# Reshaping a minibinder's interface with a PucR helix-turn-helix protein

The target is a PucR C-terminal helix-turn-helix domain-containing protein from Bacillota, possibly a single domain of it.

Target sequence: MKDLIEFFESQLGKKINLYKYNKNDILKENHQVVVWDNQKYVIELIEENNINNLKGNFYLIYQKNVNKTLLNEILTTLYEDVNIVNYKGNFILNTNNIDLINKDTPQIIETESYEKTYIINLGEIKSKDEFDIKLDLTKKLKKYIAIENSDRKYFDIFDLALYNMIELCGTDIIYKNLFDYNLIDKIDNLVLETGIAFIENGFNISKTSNNIYLHRNTLIYRLEKIKDILGMDIKNFNEACIYYIIVKNYLVNKTI

Starting minibinder, 63 residues: DEPITEEDKEIAGIFIVLLLRIAKQNGVEIDIEEVEKIAREELKKMKNISDIKKLLKGVIKAV

Here is the predicted structure of the unmutated complex.
Amino acid sequence: MKDLIEFFESQLGKKINLYKYNKNDILKENHQVVVWDNQKYVIELIEENNINNLKGNFYLIYQKNVNKTLLNEILTTLYEDVNIVNYKGNFILNTNNIDLINKDTPQIIETESYEKTYIINLGEIKSKDEFDIKLDLTKKLKKYIAIENSDRKYFDIFDLALYNMIELCGTDIIYKNLFDYNLIDKIDNLVLETGIAFIENGFNISKTSNNIYLHRNTLIYRLEKIKDILGMDIKNFNEACIYYIIVKNYLVNKTI
Amino acid sequence: DEPITEEDKEIAGIFIVLLLRIAKQNGVEIDIEEVEKIAREELKKMKNISDIKKLLKGVIKAV
């Protein structure tokens, strides 16, 4: 069913909403009514931009409360050489200029729109199928953005890979047999997050303590608590990698 | 290649009728009742999603 709708959408170059007619429905100009086997159906045809001939990188603009009209006005005012693509409800930029959309761009848009803004650099996209796959992969990254409330605003294909790997690996039967997940429940989320911050700050005590506004001795105490309870010394790379995957997955799924 | 459901056949029929309506609106001379009849018979014979996709492509090219 869904596969046929997506196939037909690809052939028409338009998004299709299909539903059974209800006598209370208000029909618009872009609606068609079709009768099949004595049942009325409403078909809404929605124009979507065609990506097949666009070159350069694609950037997903993510805002929790997006106003597409305002966002379009802001972007067309700020940037002359970008293509604006609306695809499956996503607001996307395309440009050949690899320096135009960068790590500072989310803050610029946020300042103009008064809405927290995140950008995901999807890289080059050569087909509709690749686009659909990459957009599906952004779902995990958006989930982690929403829960972590991070100050980080610019992401790329390496982040897509990392967060999807965290989701795939975090509940695997191998980890359940090698590690007692109940031990994580014994650790305060703030301590768990401290371990994540330490890894993300390059295993650097001073940098971590400054970034999370924590006294060095408290940071060291929390790392020792992680080691004492989980048996994981996250100053060691291999143990830190496993800690990062398992704890990132745990914190996200606990909130949800 | 997946087996088709009755719902898949229903959706394919809806899309064929939609294409015929659009073609008629654009001035293409089509006997909608005859083409719809043929489409219903062809859909009854189909067993896989790929067969339905071929039919839809053929209708799209014709209109």

The target's site has a helical side, bearing D3, L4, F7, F8, Q11 and L12, and a side built from strands, including Q32 to W36, Y41 and I43. The binder's first helix spans both, its second meets target W36 and D37, and its third lies against the helical side. All structures and binding effects here are computed predictions, not measurements.

## The rim of the site

Trial 1 makes E10R and I60F, and the design ranks better than the start. Binder R10 keeps the glutamate's hydrogen bond and packing with target Y41. Binder F60 still touches target F8 and Q11 and also reaches L12. The larger ring may bury more surface, but either change could be responsible. Both enter the running best.

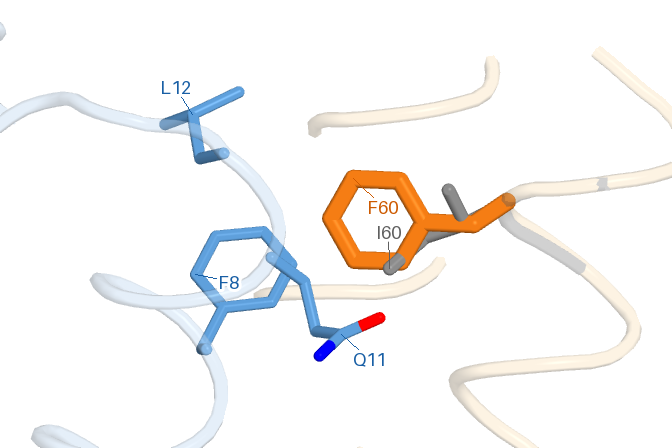
I60F beside target F8, Q11 and L12, with the old side chain gray, the new one orange and target residues blue. Here and below, any dashes link polar atoms that lie close in one sampled model; a bond that most other predictions lack is treated as absent in the text.

Trial 2 pairs F15M with K53E, and predicted binding is weaker. The methionine keeps target F8 but trades I5 for I16. The glutamate loses the salt bridge to target D3 and only grazes F7. Placing one acid near another is a plausible cost, as is removing an aromatic ring. Neither change is kept.

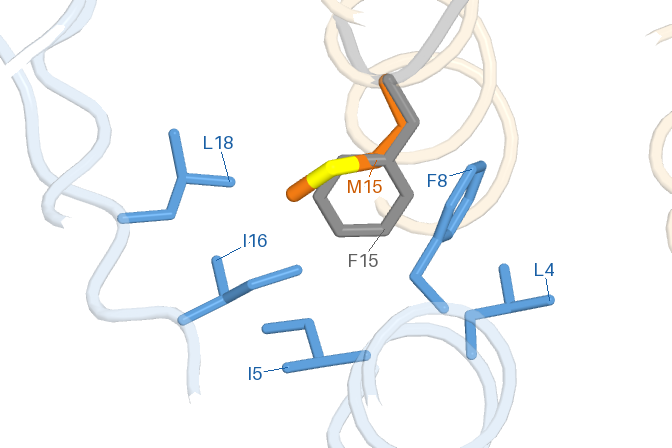
F15M among target L4, I5, F8, I16 and L18.

With R21Q and F60K, trial 3 is predicted to bind more tightly. Binder Q21 preserves the hydrogen bond to the backbone of target V33 and adds one to Q32, as suits an amide that can both donate and accept. Binder K60 touches only target Q11, so the ring's contacts with F8 and L12 appear dispensable. Both changes carry forward.

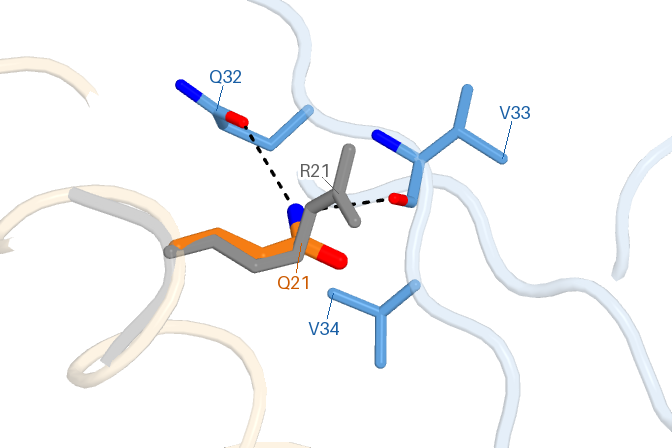
R21Q near target Q32, V33 and V34, with the old binder laid onto the new pose.

Trial 4, Q21V with K53N, ranks far worse and is discarded. The model cannot place this binder reliably, so there are no new contacts to read. Valine lacks the amide that bonds to target Q32 and V33, and asparagine lacks the charge that pairs with D3. Either loss could matter.

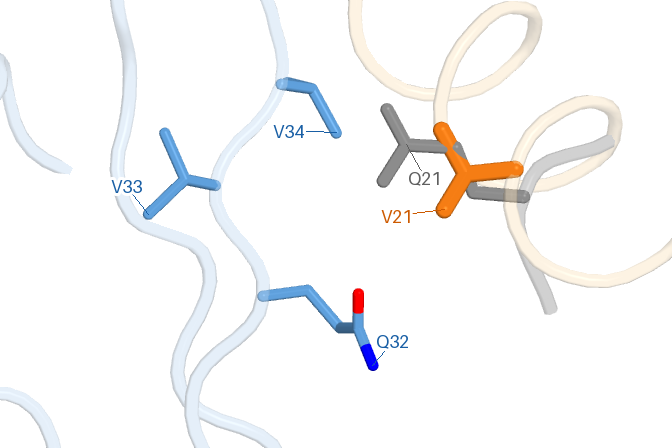
Q21V beside target Q32, V33 and V34.

L19K and K53V make trial 5 less likely to bind, by the model. Binder position 19 gives up its hydrophobic contact with target F8, while V53 stays against target F7 but cannot pair with D3. New contacts from the second helix to target W36 and D37 apparently do not compensate, and the running best stands.

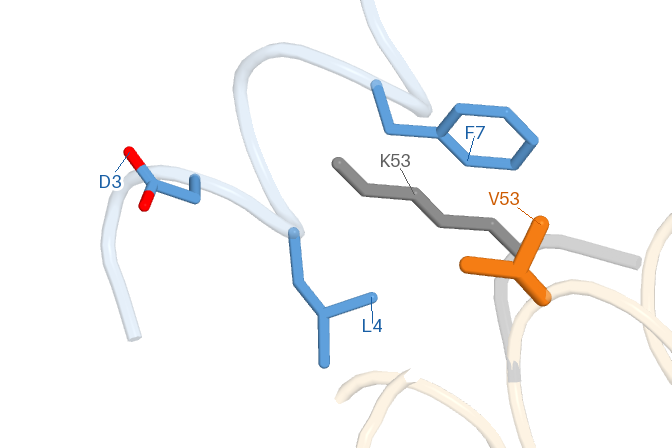
K53V with target D3, L4 and F7.

## Around target M1, W36 and Y41

In trial 6, D8S and R40Q are predicted to be tolerated, ranking about level with the running best, and are not adopted. The hydrogen bond to the backbone of target M1 and the salt bridge to D37 disappear, though binder Q40 still rests on target W36. Those bonds may be worth little, or new contacts from binder E36 and A39 may offset them.

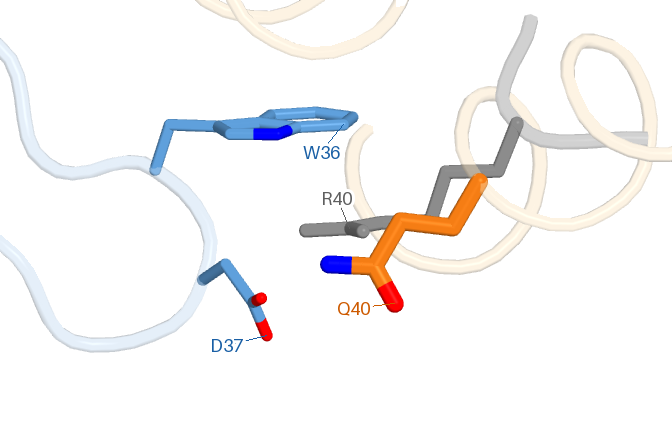
R40Q next to target W36 and D37.

Trial 7 introduces G13W and K53A, and predicted binding is far weaker. No dependable complex emerges. Binder G13 just brushes target W36, so a bulky indole may not fit there, while alanine removes the side chain that meets target D3 and F7. Both changes are dropped.

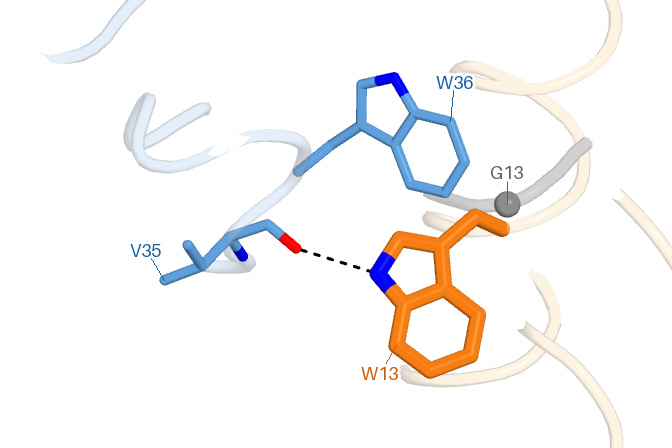
G13W beside target V35 and W36.

Trial 8 combines R10G, L19A and K57I and ranks worse. Glycine forfeits the hydrogen bond and packing with target Y41, alanine no longer reaches F8, and isoleucine holds F7 but loses Q11. The cost may be spread across these shortened side chains, and none is kept.

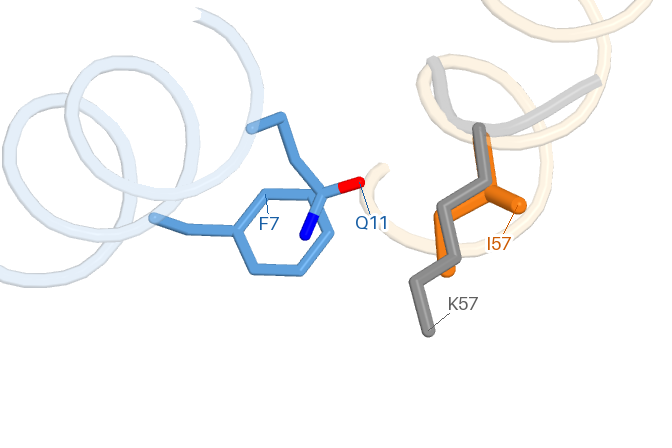
K57I with target F7 and Q11.

## The first helix and the hydrophobic center

I11A, V17T and L18Y, in trial 9, are together predicted to be advantageous. Binder Y18 retains the leucine's contacts with target F8, Q32 and I43 and extends to L12 and V34. Binder A11 lets go of target L4, and T17 of target W36, while binder F15 gains target L4, L18 and I43. A larger ring alongside a smaller residue may let the helix settle more snugly, though no change is tested alone. All three join the running best.

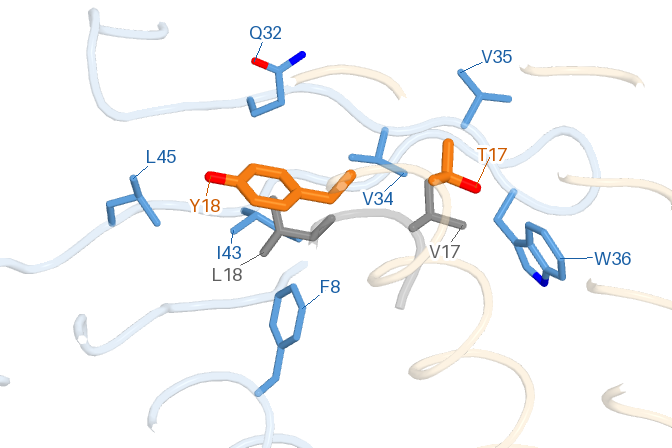
L18Y and V17T among target residues including F8, Q32, V34, W36 and I43.

Trial 10 makes D8Y, G13I and K61N, and is far less likely to bind, by the model. Its placement is too uncertain to show contacts. Tyrosine replaces the aspartate that bonds to target M1, and isoleucine again adds bulk near target W36; binder K61 has no lasting contact to lose. Crowding at binder position 13 would also fit trial 7, but remains unproven. The changes are set aside.

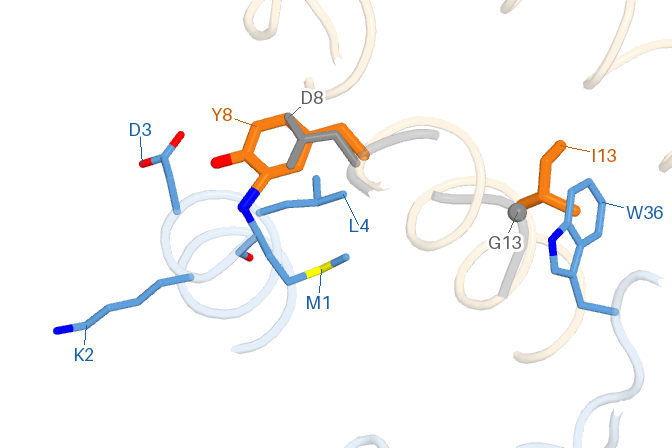
D8Y and G13I with target M1, K2, D3, L4 and W36.

In trial 11, A12G and E33D are predicted to be severely damaging, and no trustworthy pose results. The old contacts do not explain this: binder A12 only skims target L4, and E33 has no steady partner on the target. Glycine and aspartate both favor helices less than the residues they replace, so the binder's fold may suffer. Neither is retained.

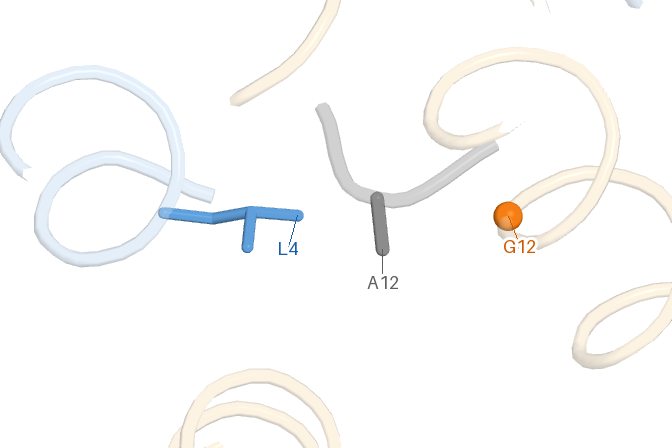
A12G near target L4.

## The strands and target D3

Trial 12 brings E2R and E36K, and predicted binding is stronger. Binder R2, in a loop, forms a salt bridge with target D3 where the glutamate had no stable contact. Binder K36 stays on target W36 and adds a hydrogen bond to the V35 backbone. Elsewhere, binder K53 loses its salt bridge and D8 its hydrogen bond, while I49 and K57 regain packing. Positive charge plausibly suits a site flanked by target D3 and D37. Both changes carry forward.

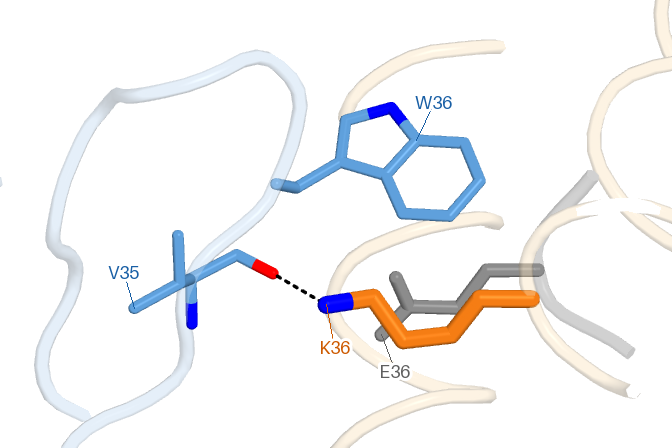
E36K beside target V35 and W36.

With I14T and K57M, trial 13 is predicted to bind far more weakly and is not kept. The binder adopts a different pose, in which neither new residue holds onto the target. Binder I14 had nestled among target L18, V34, W36, Y41 and I43, a hydrophobic patch probably ill suited to small, polar threonine. Losing binder K57's contacts with target F7 and Q11 may contribute.

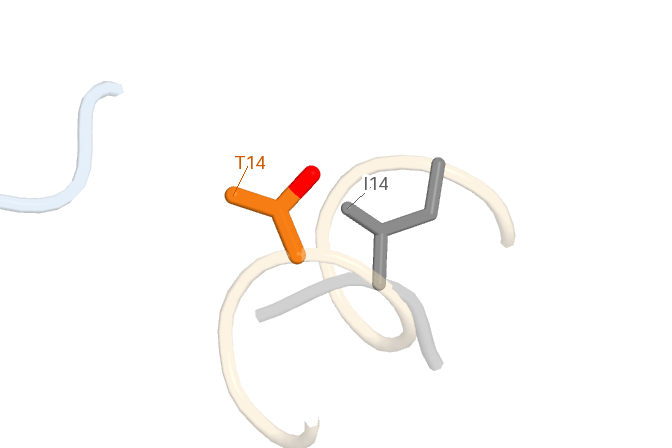
I14T, with the old binder laid onto the new pose and no target residues drawn.

## Around target F7 and F8

Trial 14, E7L with L56V, leaves predicted binding about unchanged. Binder L7 still meets target M1, and V56 still meets target F7, so the replacements seem to do similar jobs. Nearby packing shows both gains and losses. The running best stays as it is.

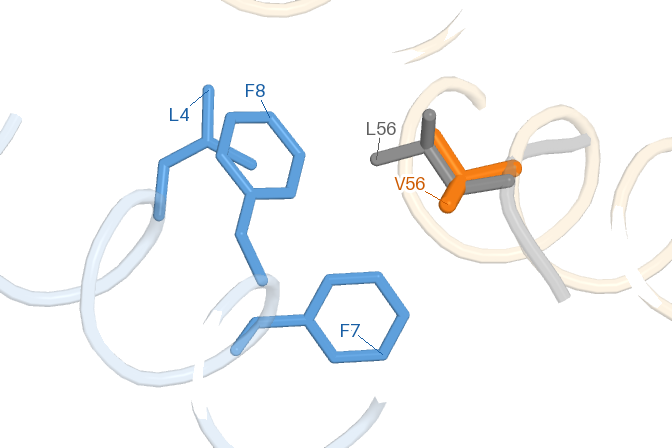
L56V with target L4, F7 and F8.

Trial 15 makes F15W and I22Q and ranks worse. Tryptophan keeps target F8 and gains L12, but loses L4, I5, I16, L18 and I43, while binder Y18 and L19 come off target F8. The indole may be too large for the phenylalanine's pocket. Binder Q22 also loosens contact with target Q32, and binder Q25 loses its hydrogen bond there. Neither change is adopted.

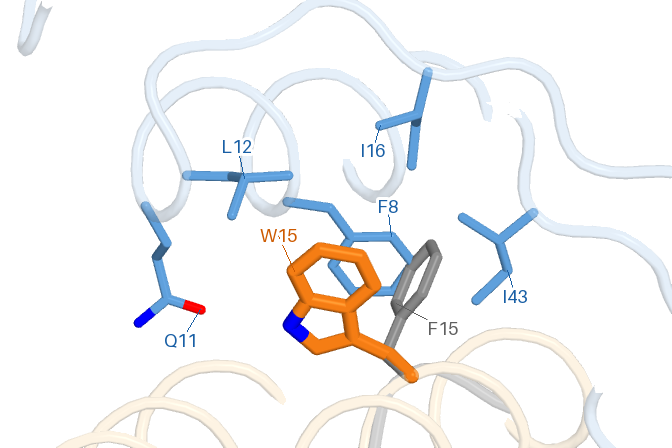
F15W among target F8, Q11, L12, I16 and I43, with the old binder laid onto the new pose.

## The whole interface

The overall best is the design from trial 12, carrying E2R, E10R, I11A, V17T, L18Y, R21Q, E36K and I60K. It ranks far better than the start, and its interface is predicted with confidence.

Final sequence: DRPITEEDKRAAGIFITYLLQIAKQNGVEIDIEEVKKIAREELKKMKNISDIKKLLKGVKKAV

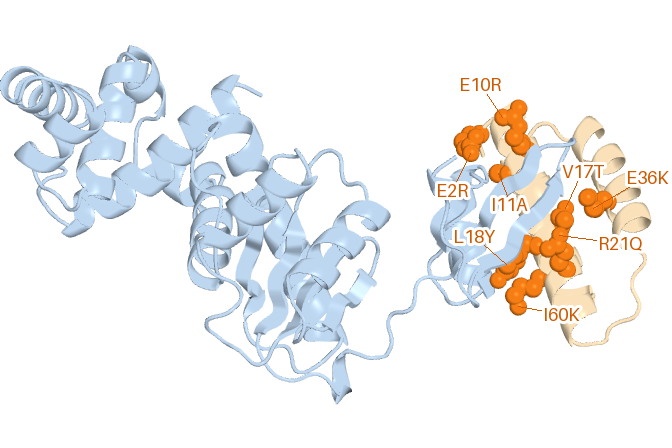
The final complex, with the target pale blue, the binder pale orange and side chains that differ from the start as orange spheres.

Since every trial combines changes, the preferences of single positions are inferences. The predictions favor a hydrophobic center on the binder's first helix: isoleucine at 14 against the target's strands, phenylalanine at 15 and tyrosine at 18 spanning target F8 and I43, and leucine at 19 on F8. Around it, they favor glutamine at binder position 21 for hydrogen bonds to target Q32 and V33, a positive charge near target D3, and long side chains at binder positions 10, 36, 53 and 57 to cover target Y41, W36, F7 and Q11. Binder positions 7, 40, 56 and 60 appear more forgiving.

On the binder, the predictions argue against bulk at 13, glycine at 10 or 12, smaller or polar residues at 14 and 19, and replacing F15 or K53.